User: The target is a DUF4358 domain-containing protein from Clostridium.

Target sequence: MFTMSGCTKSYKNITTDEISNNILHEDENLQKSDKKMLKRLYGLNSSDYEEVSLYISKSTMEVNEVLIVKVKDKNQIESIECAMEQRVSNQLNNFGGYAPEQTKIIEDYELIARGKFVFLCIGENAENNKQIFIESIKV

Starting minibinder: NDEQRRLLRRMAREFIREMYRRLRPLKPYAERQRLIKEMRRRFAKAKNREELEREMAEARLEALGE

Co-folded model of the target and the binder:
Amino acid sequence: MFTMSGCTKSYKNITTDEISNNILHEDENLQKSDKKMLKRLYGLNSSDYEEVSLYISKSTMEVNEVLIVKVKDKNQIESIECAMEQRVSNQLNNFGGYAPEQTKIIEDYELIARGKFVFLCIGENAENNKQIFIESIKV
Amino acid sequence: NDEQRRLLRRMAREFIREMYRRLRPLKPYAERQRLIKEMRRRFAKAKNREELEREMAEARLEALGE
């Protein structure tokens, strides 16, 4: 979630593609996915939001994934967070019990909302990528 | 209100992420997934911070012995 209860911080007017570019310098095995993939994997329609950037591993055996959404209105954030949690659950179901390395990576996901941005990262660098996201939107 | 509900969901999410990390060396995948699923179900029913914190304390005791 969330803006903190009763507290609002200033964030940059930066595009999700610009944020993704900052992250991709460290994680070049991802490829940008389109609105069809966003709908299929997350149940989200890209036209509902101001901007969306989705990056998925080029290999089906890898679980690295980044989703960044800039909402039109903060009331949209909760539903995106729920979709992101459901995606993580689906990936655990797909790999759990079979692939312990991938399962660990999925379990260590990072999900955070700041201002009008919602961020999900699954990957070995998820915590570092979360920090890059935070620094990219910070005024 | 909506801000309180959003705060409770964030608290629950952060606790769940801690549990994934804490349980991974202690429980095989099937068991930790079962525990986490039950935690999510119980936390979703909490109507205020006191109820959520009580559910979290019970979950920590049941899952970790703490």
């Amino acid at each position: 979630m969330f803006t903190m209860s009763g507290c609002t911080k200033s964030y940059k007017n930066i595009t999700t593609d610009e944020i993704s570019n900052n992250i991709l310098h460290e994680d070049e095995n991802l490829q940008k996915s389109d609105k069809k993939m966003l709908k299929r994997l997350y149940g989200l329609n890209s036209s509902d939001y101001e901007e969306v950037s989705l990056y998925i591993s080029k290999s089906t055996m890898e679980v690295n994934e980044v989703l960044i959404v800039k909402v039109k209105d903060k009331n949209q954030i909760e539903s995106i967070e729920c979709a992101m949690e459901q995606r993580v659950s689906n990936q655990l179901n797909n790999f759990g019990g079979y692939a312990p390395e991938q399962t660990k990576i999925i379990e260590d996901y990072e999900l955070i909302a700041r201002g009008k941005f919602v961020f999900l990262c699954i990957g070995e660098n998820a915590e570092n990528n979360k920090q890059i996201f935070i620094e990219s939107i910070k005024v | 209100n909506d801000e309180q509900r959003r705060l409770l969901r964030r608290m629950a999410r952060e606790f769940i992420r801690e549990m994934y990390r804490r349980l991974r060396p202690l429980k095989p995948y099937a068991e930790r997934q079962r525990l986490i699923k039950e935690m999510r179900r119980r936390f979703a029913k909490a109507k205020n911070r006191e109820e959520l914190e009580r559910e979290m304390a019970e979950a920590r005791l049941e899952a970790l012995g703490e």

Model: All structures and binding effects here are predicted by computation, not measured in a laboratory.

User: In binder helix 2, R32 forms a salt bridge with target E107, and Q33 grazes target L92 and N93. What do R32V and Q33N do together?

Model: Predicted affinity falls, so the start remains the current lead. No reliable binding arrangement emerges. Losing the bridge may matter, but the two replacements cannot be separated.

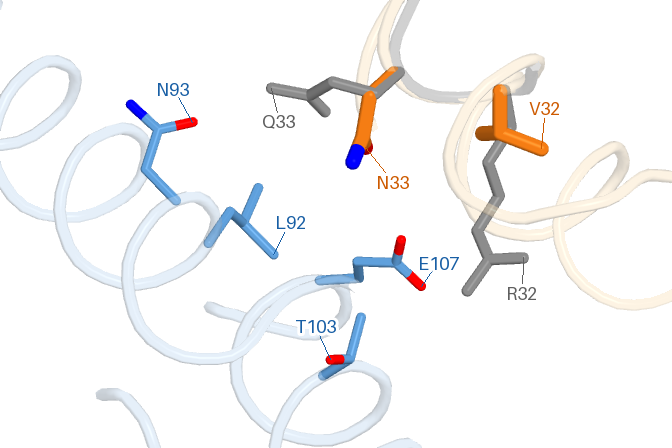
R32V and Q33N overlaid on the earlier pose near target L92, N93 and E107, with old side chains gray, new ones orange and target residues blue. Dashes in these pictures mark polar contacts in a single prediction; the text counts only contacts that most of the models share.

User: What about R24V in helix 1? The arginine bridges to target E107 and D108 and rests against the similarly charged K104.

Model: The calculation strongly disfavors it and cannot place the binder reliably. The salt bridges, which valine cannot make, probably outweigh any repulsion from target K104.

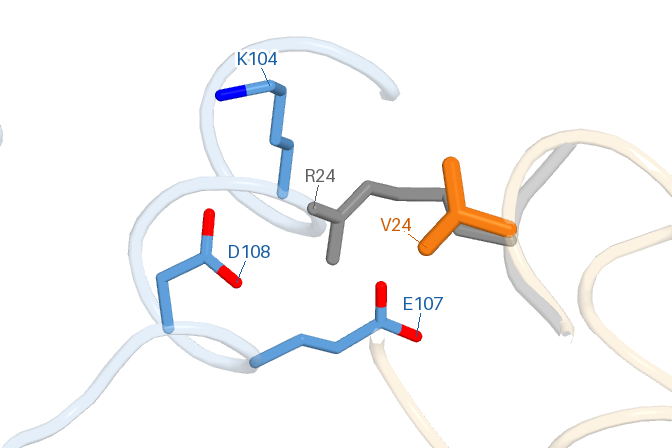
R24V overlaid on the earlier pose near target K104, E107 and D108.

User: Also in helix 1, R17 touches target Y109, hydrogen-bonds to its backbone, and pairs with E110 near K130. How does R17K fare?

Model: Predicted affinity rises sharply, and this design becomes the current lead. Lysine keeps the same contacts, while binder R21 loses its salt bridges, so the contacts do not explain the gain.

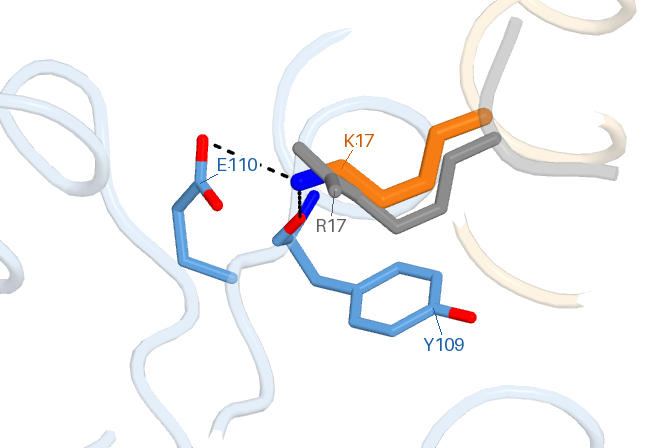
R17K beside target Y109 and E110.

User: Y29, in helix 2, lies against target L92, G96, G97 and T103 and hydrogen-bonds to the L92 backbone. What does Y29R do?

Model: It is expected to hurt badly. Arginine retains only target G96 and T103, and binder K17 loses its backbone hydrogen bond. A broad ring may fit better over glycines, which leave the loop's backbone exposed.

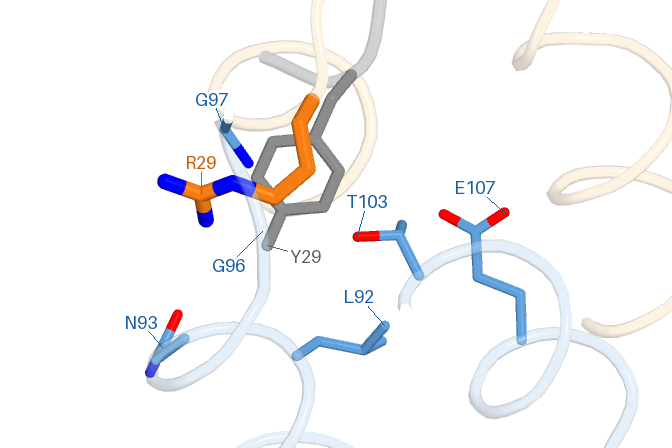
Y29R near target L92, G96, G97 and T103.

User: In helix 1, R13 bridges to target E81 and E85, touches Y109 and L111, and bonds to the L111 backbone. And with R13L?

Model: Predicted affinity falls. Leucine still meets target Y109 and L111 but makes no salt bridge or hydrogen bond, suggesting that nonpolar contact is only part of this position's job.

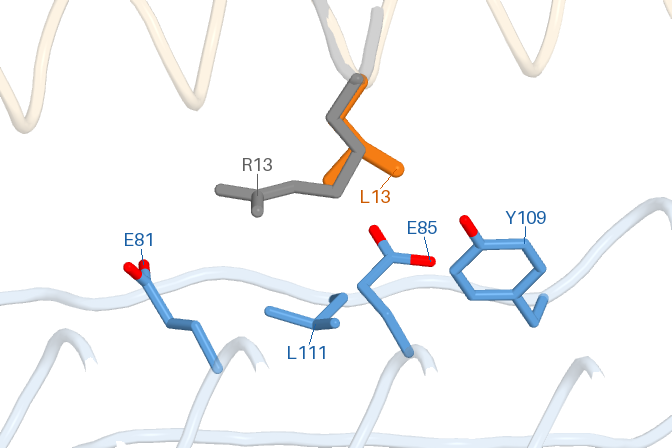
R13L among target E81, E85, Y109 and L111.

User: Suppose R13I and Y29S replace both that acid-pairing arginine and the tyrosine on the target's glycine loop.

Model: The pair is disfavored. Isoleucine touches target E81 and L111 without salt bridges, and serine reaches only G96. Either loss could contribute.

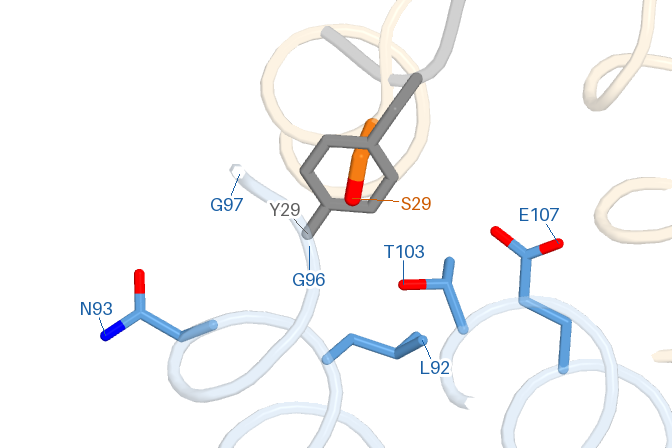
Y29S near target L92, G96, G97 and T103.

User: What about K17R with E38K? Binder K17 engages target Y109 and E110, while E38, in helix 2, has no lasting partner on the target.

Model: Predicted affinity drops steeply. Arginine keeps the bridge to target E110 but lacks the Y109 backbone bond, and binder K38 finds no regular partner. This fits the earlier preference for lysine at 17, though E38K is not assessed alone.

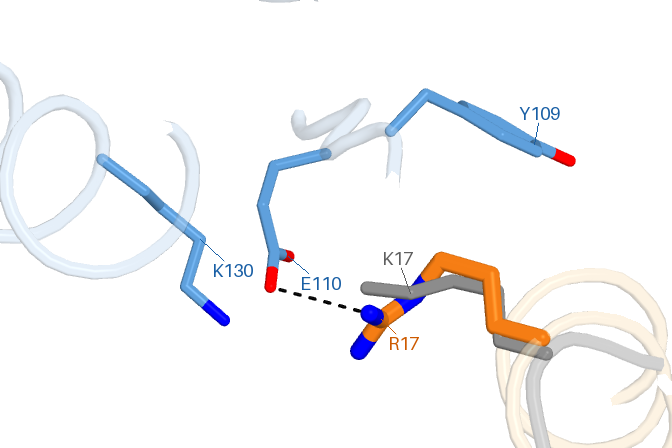
K17R beside target Y109, E110 and K130.

User: How does Y29H do, where tyrosine spans target L92, G96, G97 and T103?

Model: It is heavily disfavored. Histidine preserves the bond to the target L92 backbone but loses G97 and T103, so that bond seems insufficient without the larger ring's coverage.

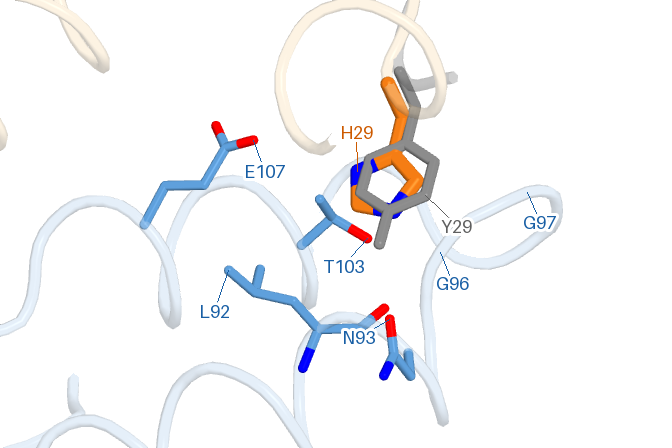
Y29H near target L92, G96, G97 and T103.

User: And R32Q alone, at the salt bridge to target E107?

Model: Predicted affinity falls a long way, and the binder's placement becomes uncertain. Shorter, neutral glutamine probably cannot hold that glutamate.

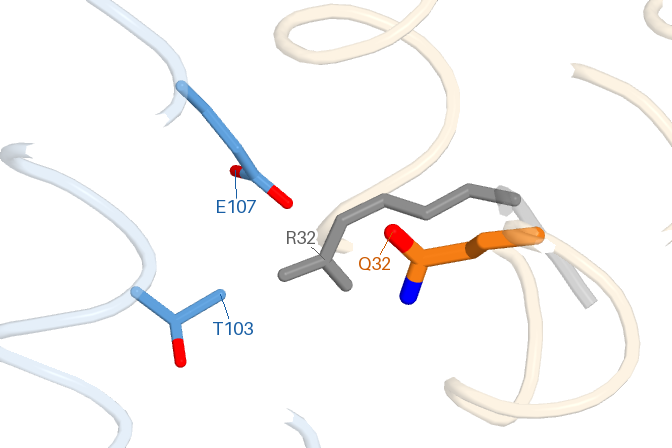
R32Q beside target T103 and E107.

User: Y20, in helix 1, rests against target L92 and E107. What follows from Y20K?

Model: A large loss of affinity is expected. No dependable pose is found, which suggests that a positive charge near target E107 cannot substitute for the ring's packing.

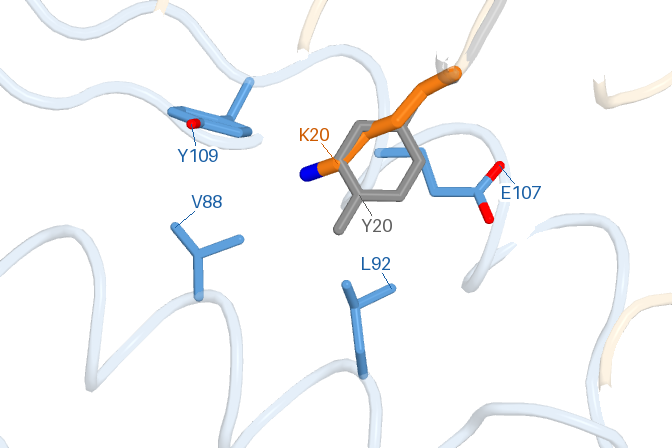
Y20K overlaid on the earlier pose near target V88, L92, E107 and Y109.

User: In the current lead, neither D2 in helix 1 nor Q33 in helix 2 consistently touches the target. What about D2A with Q33H?

Model: Predicted affinity rises, and both replacements enter the current lead. Histidine brushes target N93, while alanine stays off the interface. Target E81 now pairs with binder R6 instead of R13. Which replacement helps is unclear.

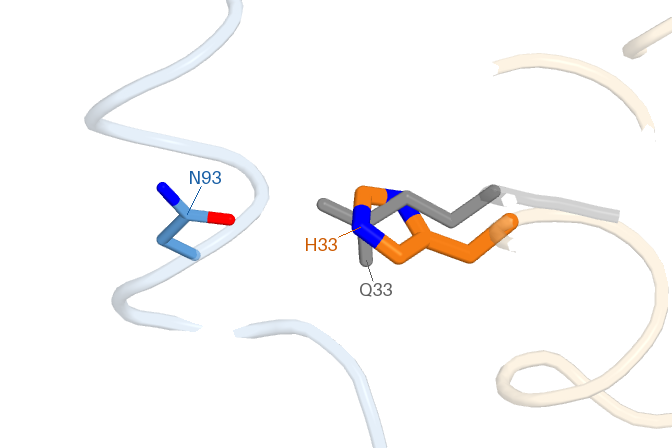
Q33H beside target N93.

User: What if R32P replaces the arginine paired with target E107?

Model: The calculation strongly disfavors it. Proline loses the contact, the binder repositions, and binder R24 also loses its bridge to E107. Proline lacks a backbone amide hydrogen, so it may distort helix 2 as well.

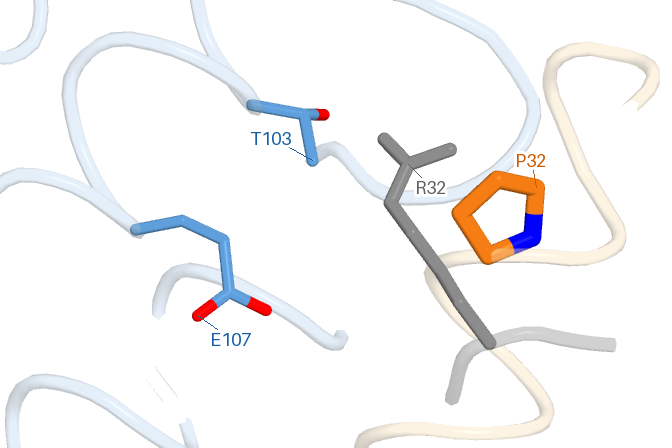
R32P near target T103 and E107.

User: Binder R13 now bridges to target E85 and lies against Y109 and L111. How does R13Q compare?

Model: Predicted affinity falls sharply. Glutamine only skims those residues, probably lacking both the reach and the charge that this site favors.

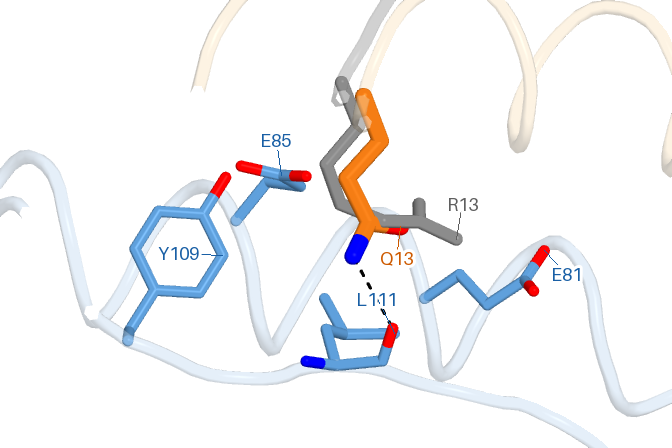
R13Q among target E81, E85, Y109 and L111.

User: Earlier in helix 1, R9 pairs with target E78 and touches C82. What does R9P do?

Model: It is expected to hurt. Those contacts vanish, as do the bridges from binder R5 and R6 to target E78 and E81. Proline may unsettle this whole end of the helix.

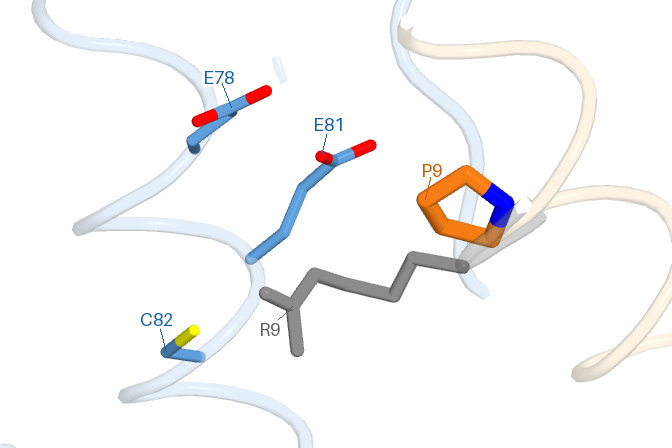
R9P near target E78, E81 and C82.

User: And Y29L? The tyrosine covers target G96, G97 and T103 and bonds to the L92 backbone.

Model: This design is strongly disfavored. Leucine keeps target G96 and T103 but loses G97 and the bond, while binder H33 gains contacts with target L92 and N93. Hydrophobic bulk alone appears to be a poor substitute for tyrosine.

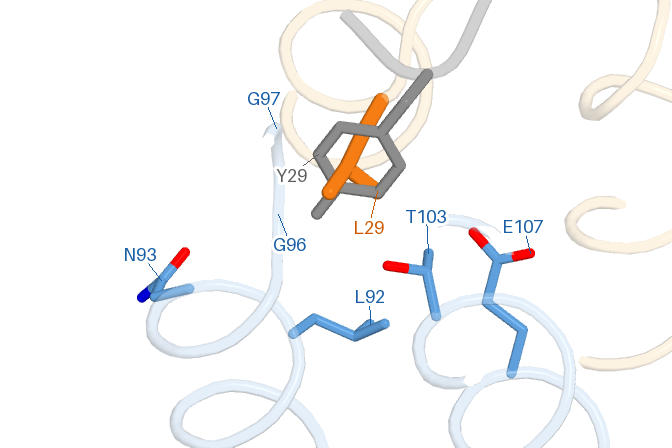
Y29L near target L92, G96, G97 and T103.

User: What about Y29E at that same loop, together with K17R at target Y109 and E110?

Model: Predicted affinity drops greatly. Glutamate touches target G96 and T103 and bonds to the backbone of G97 instead of L92. Arginine keeps the polar contacts but no longer lies against target Y109. Both replacements may contribute.

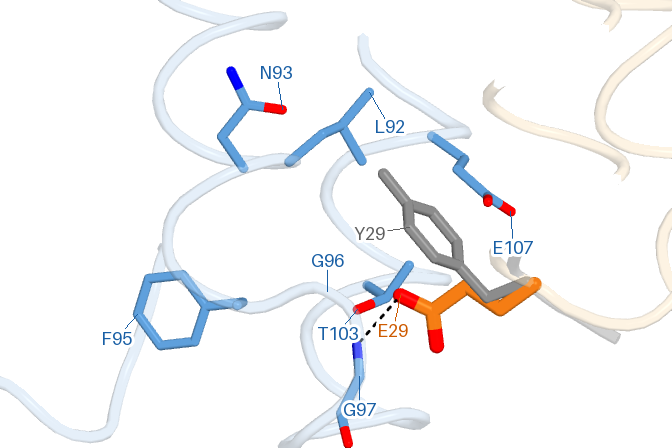
Y29E near target L92, G96, G97 and T103.

User: How does R32Y fare, in place of the salt bridge to target E107?

Model: The calculation favors it, making this the current lead. Tyrosine hydrogen-bonds to target E107 and rests against it, although binder Y20 and Y29 lose their contacts with target L92. Reaching and holding the glutamate seems to matter more than carrying a charge.

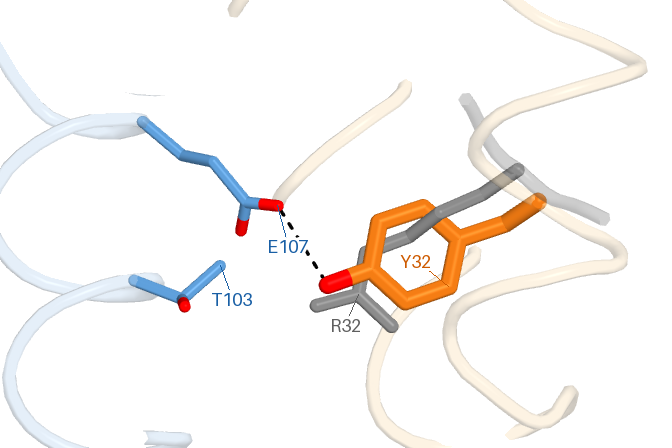
R32Y beside target T103 and E107.

User: And Y32N, replacing that tyrosine on target E107?

Model: Predicted affinity falls. Asparagine, probably too short, makes no lasting contact. The binder settles differently, and its R24 loses the bridges to target E107 and D108.

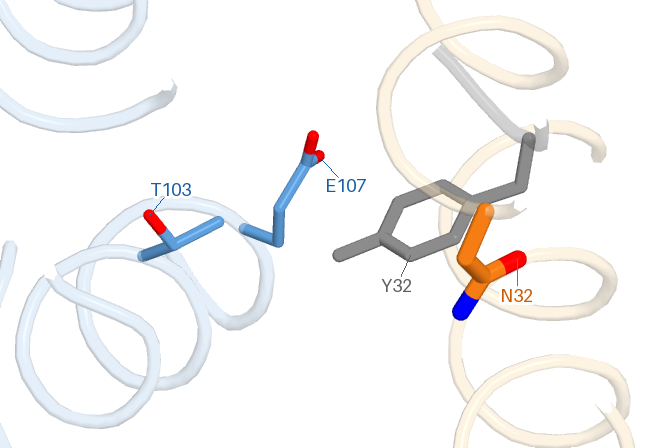
Y32N near target T103 and E107.

User: What does R13Y do, where arginine pairs with target E85 and touches Y109 and L111?

Model: It is expected to hurt considerably. Tyrosine hydrogen-bonds to target E110 and the Y109 and L111 backbones, while E85 pairs with binder R40 instead. The added bonds apparently do not make up for losing arginine here.

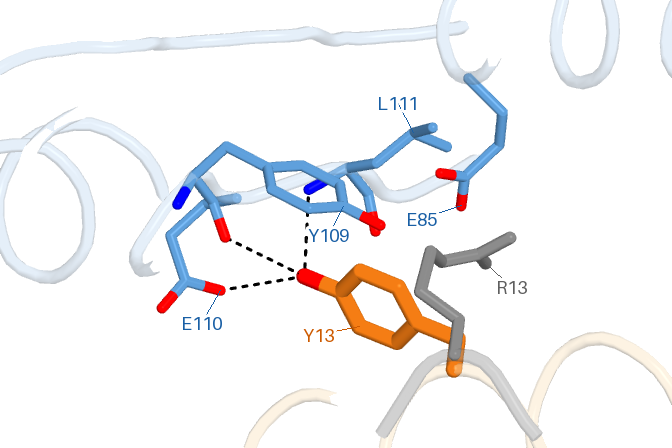
R13Y among target E85, Y109, E110 and L111.

User: Which design ranks highest overall?

Model: The one carrying D2A, R17K, R32Y and Q33H. Its predicted affinity is far above the start's, and its interface is modelled with confidence.

Final sequence: NAEQRRLLRRMAREFIKEMYRRLRPLKPYAEYHRLIKEMRRRFAKAKNREELEREMAEARLEALGE

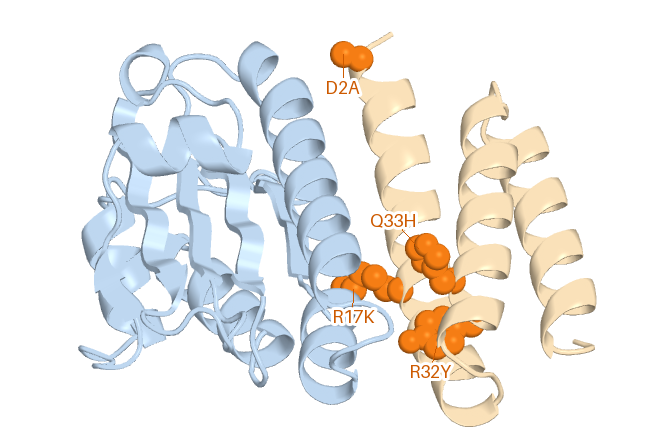
The final complex, with the target pale blue, the binder pale orange and side chains differing from the start as orange spheres.

User: What does this target want from a binder?

Model: The predictions favor positive side chains along helix 1, facing the target's acidic surface. Binder R5, R6 and R9 pair with target E78 and E81, and binder R24 with target E107 and D108. Position 13 favors arginine, which combines a bridge to target E85 with packing against Y109 and L111. Position 17 favors lysine over arginine beside target Y109 and E110.

They also favor tyrosines: binder Y20 against target E107, Y29 over target G96, G97 and T103, and Y32 bonded to target E107, where arginine is the runner-up. Binder A2 and H33 are supported only as a pair. The calculations argue against neutral replacements at 13 or 24, giving up tyrosine at 20 or 29, shorter side chains at 32, and proline within either contacting helix.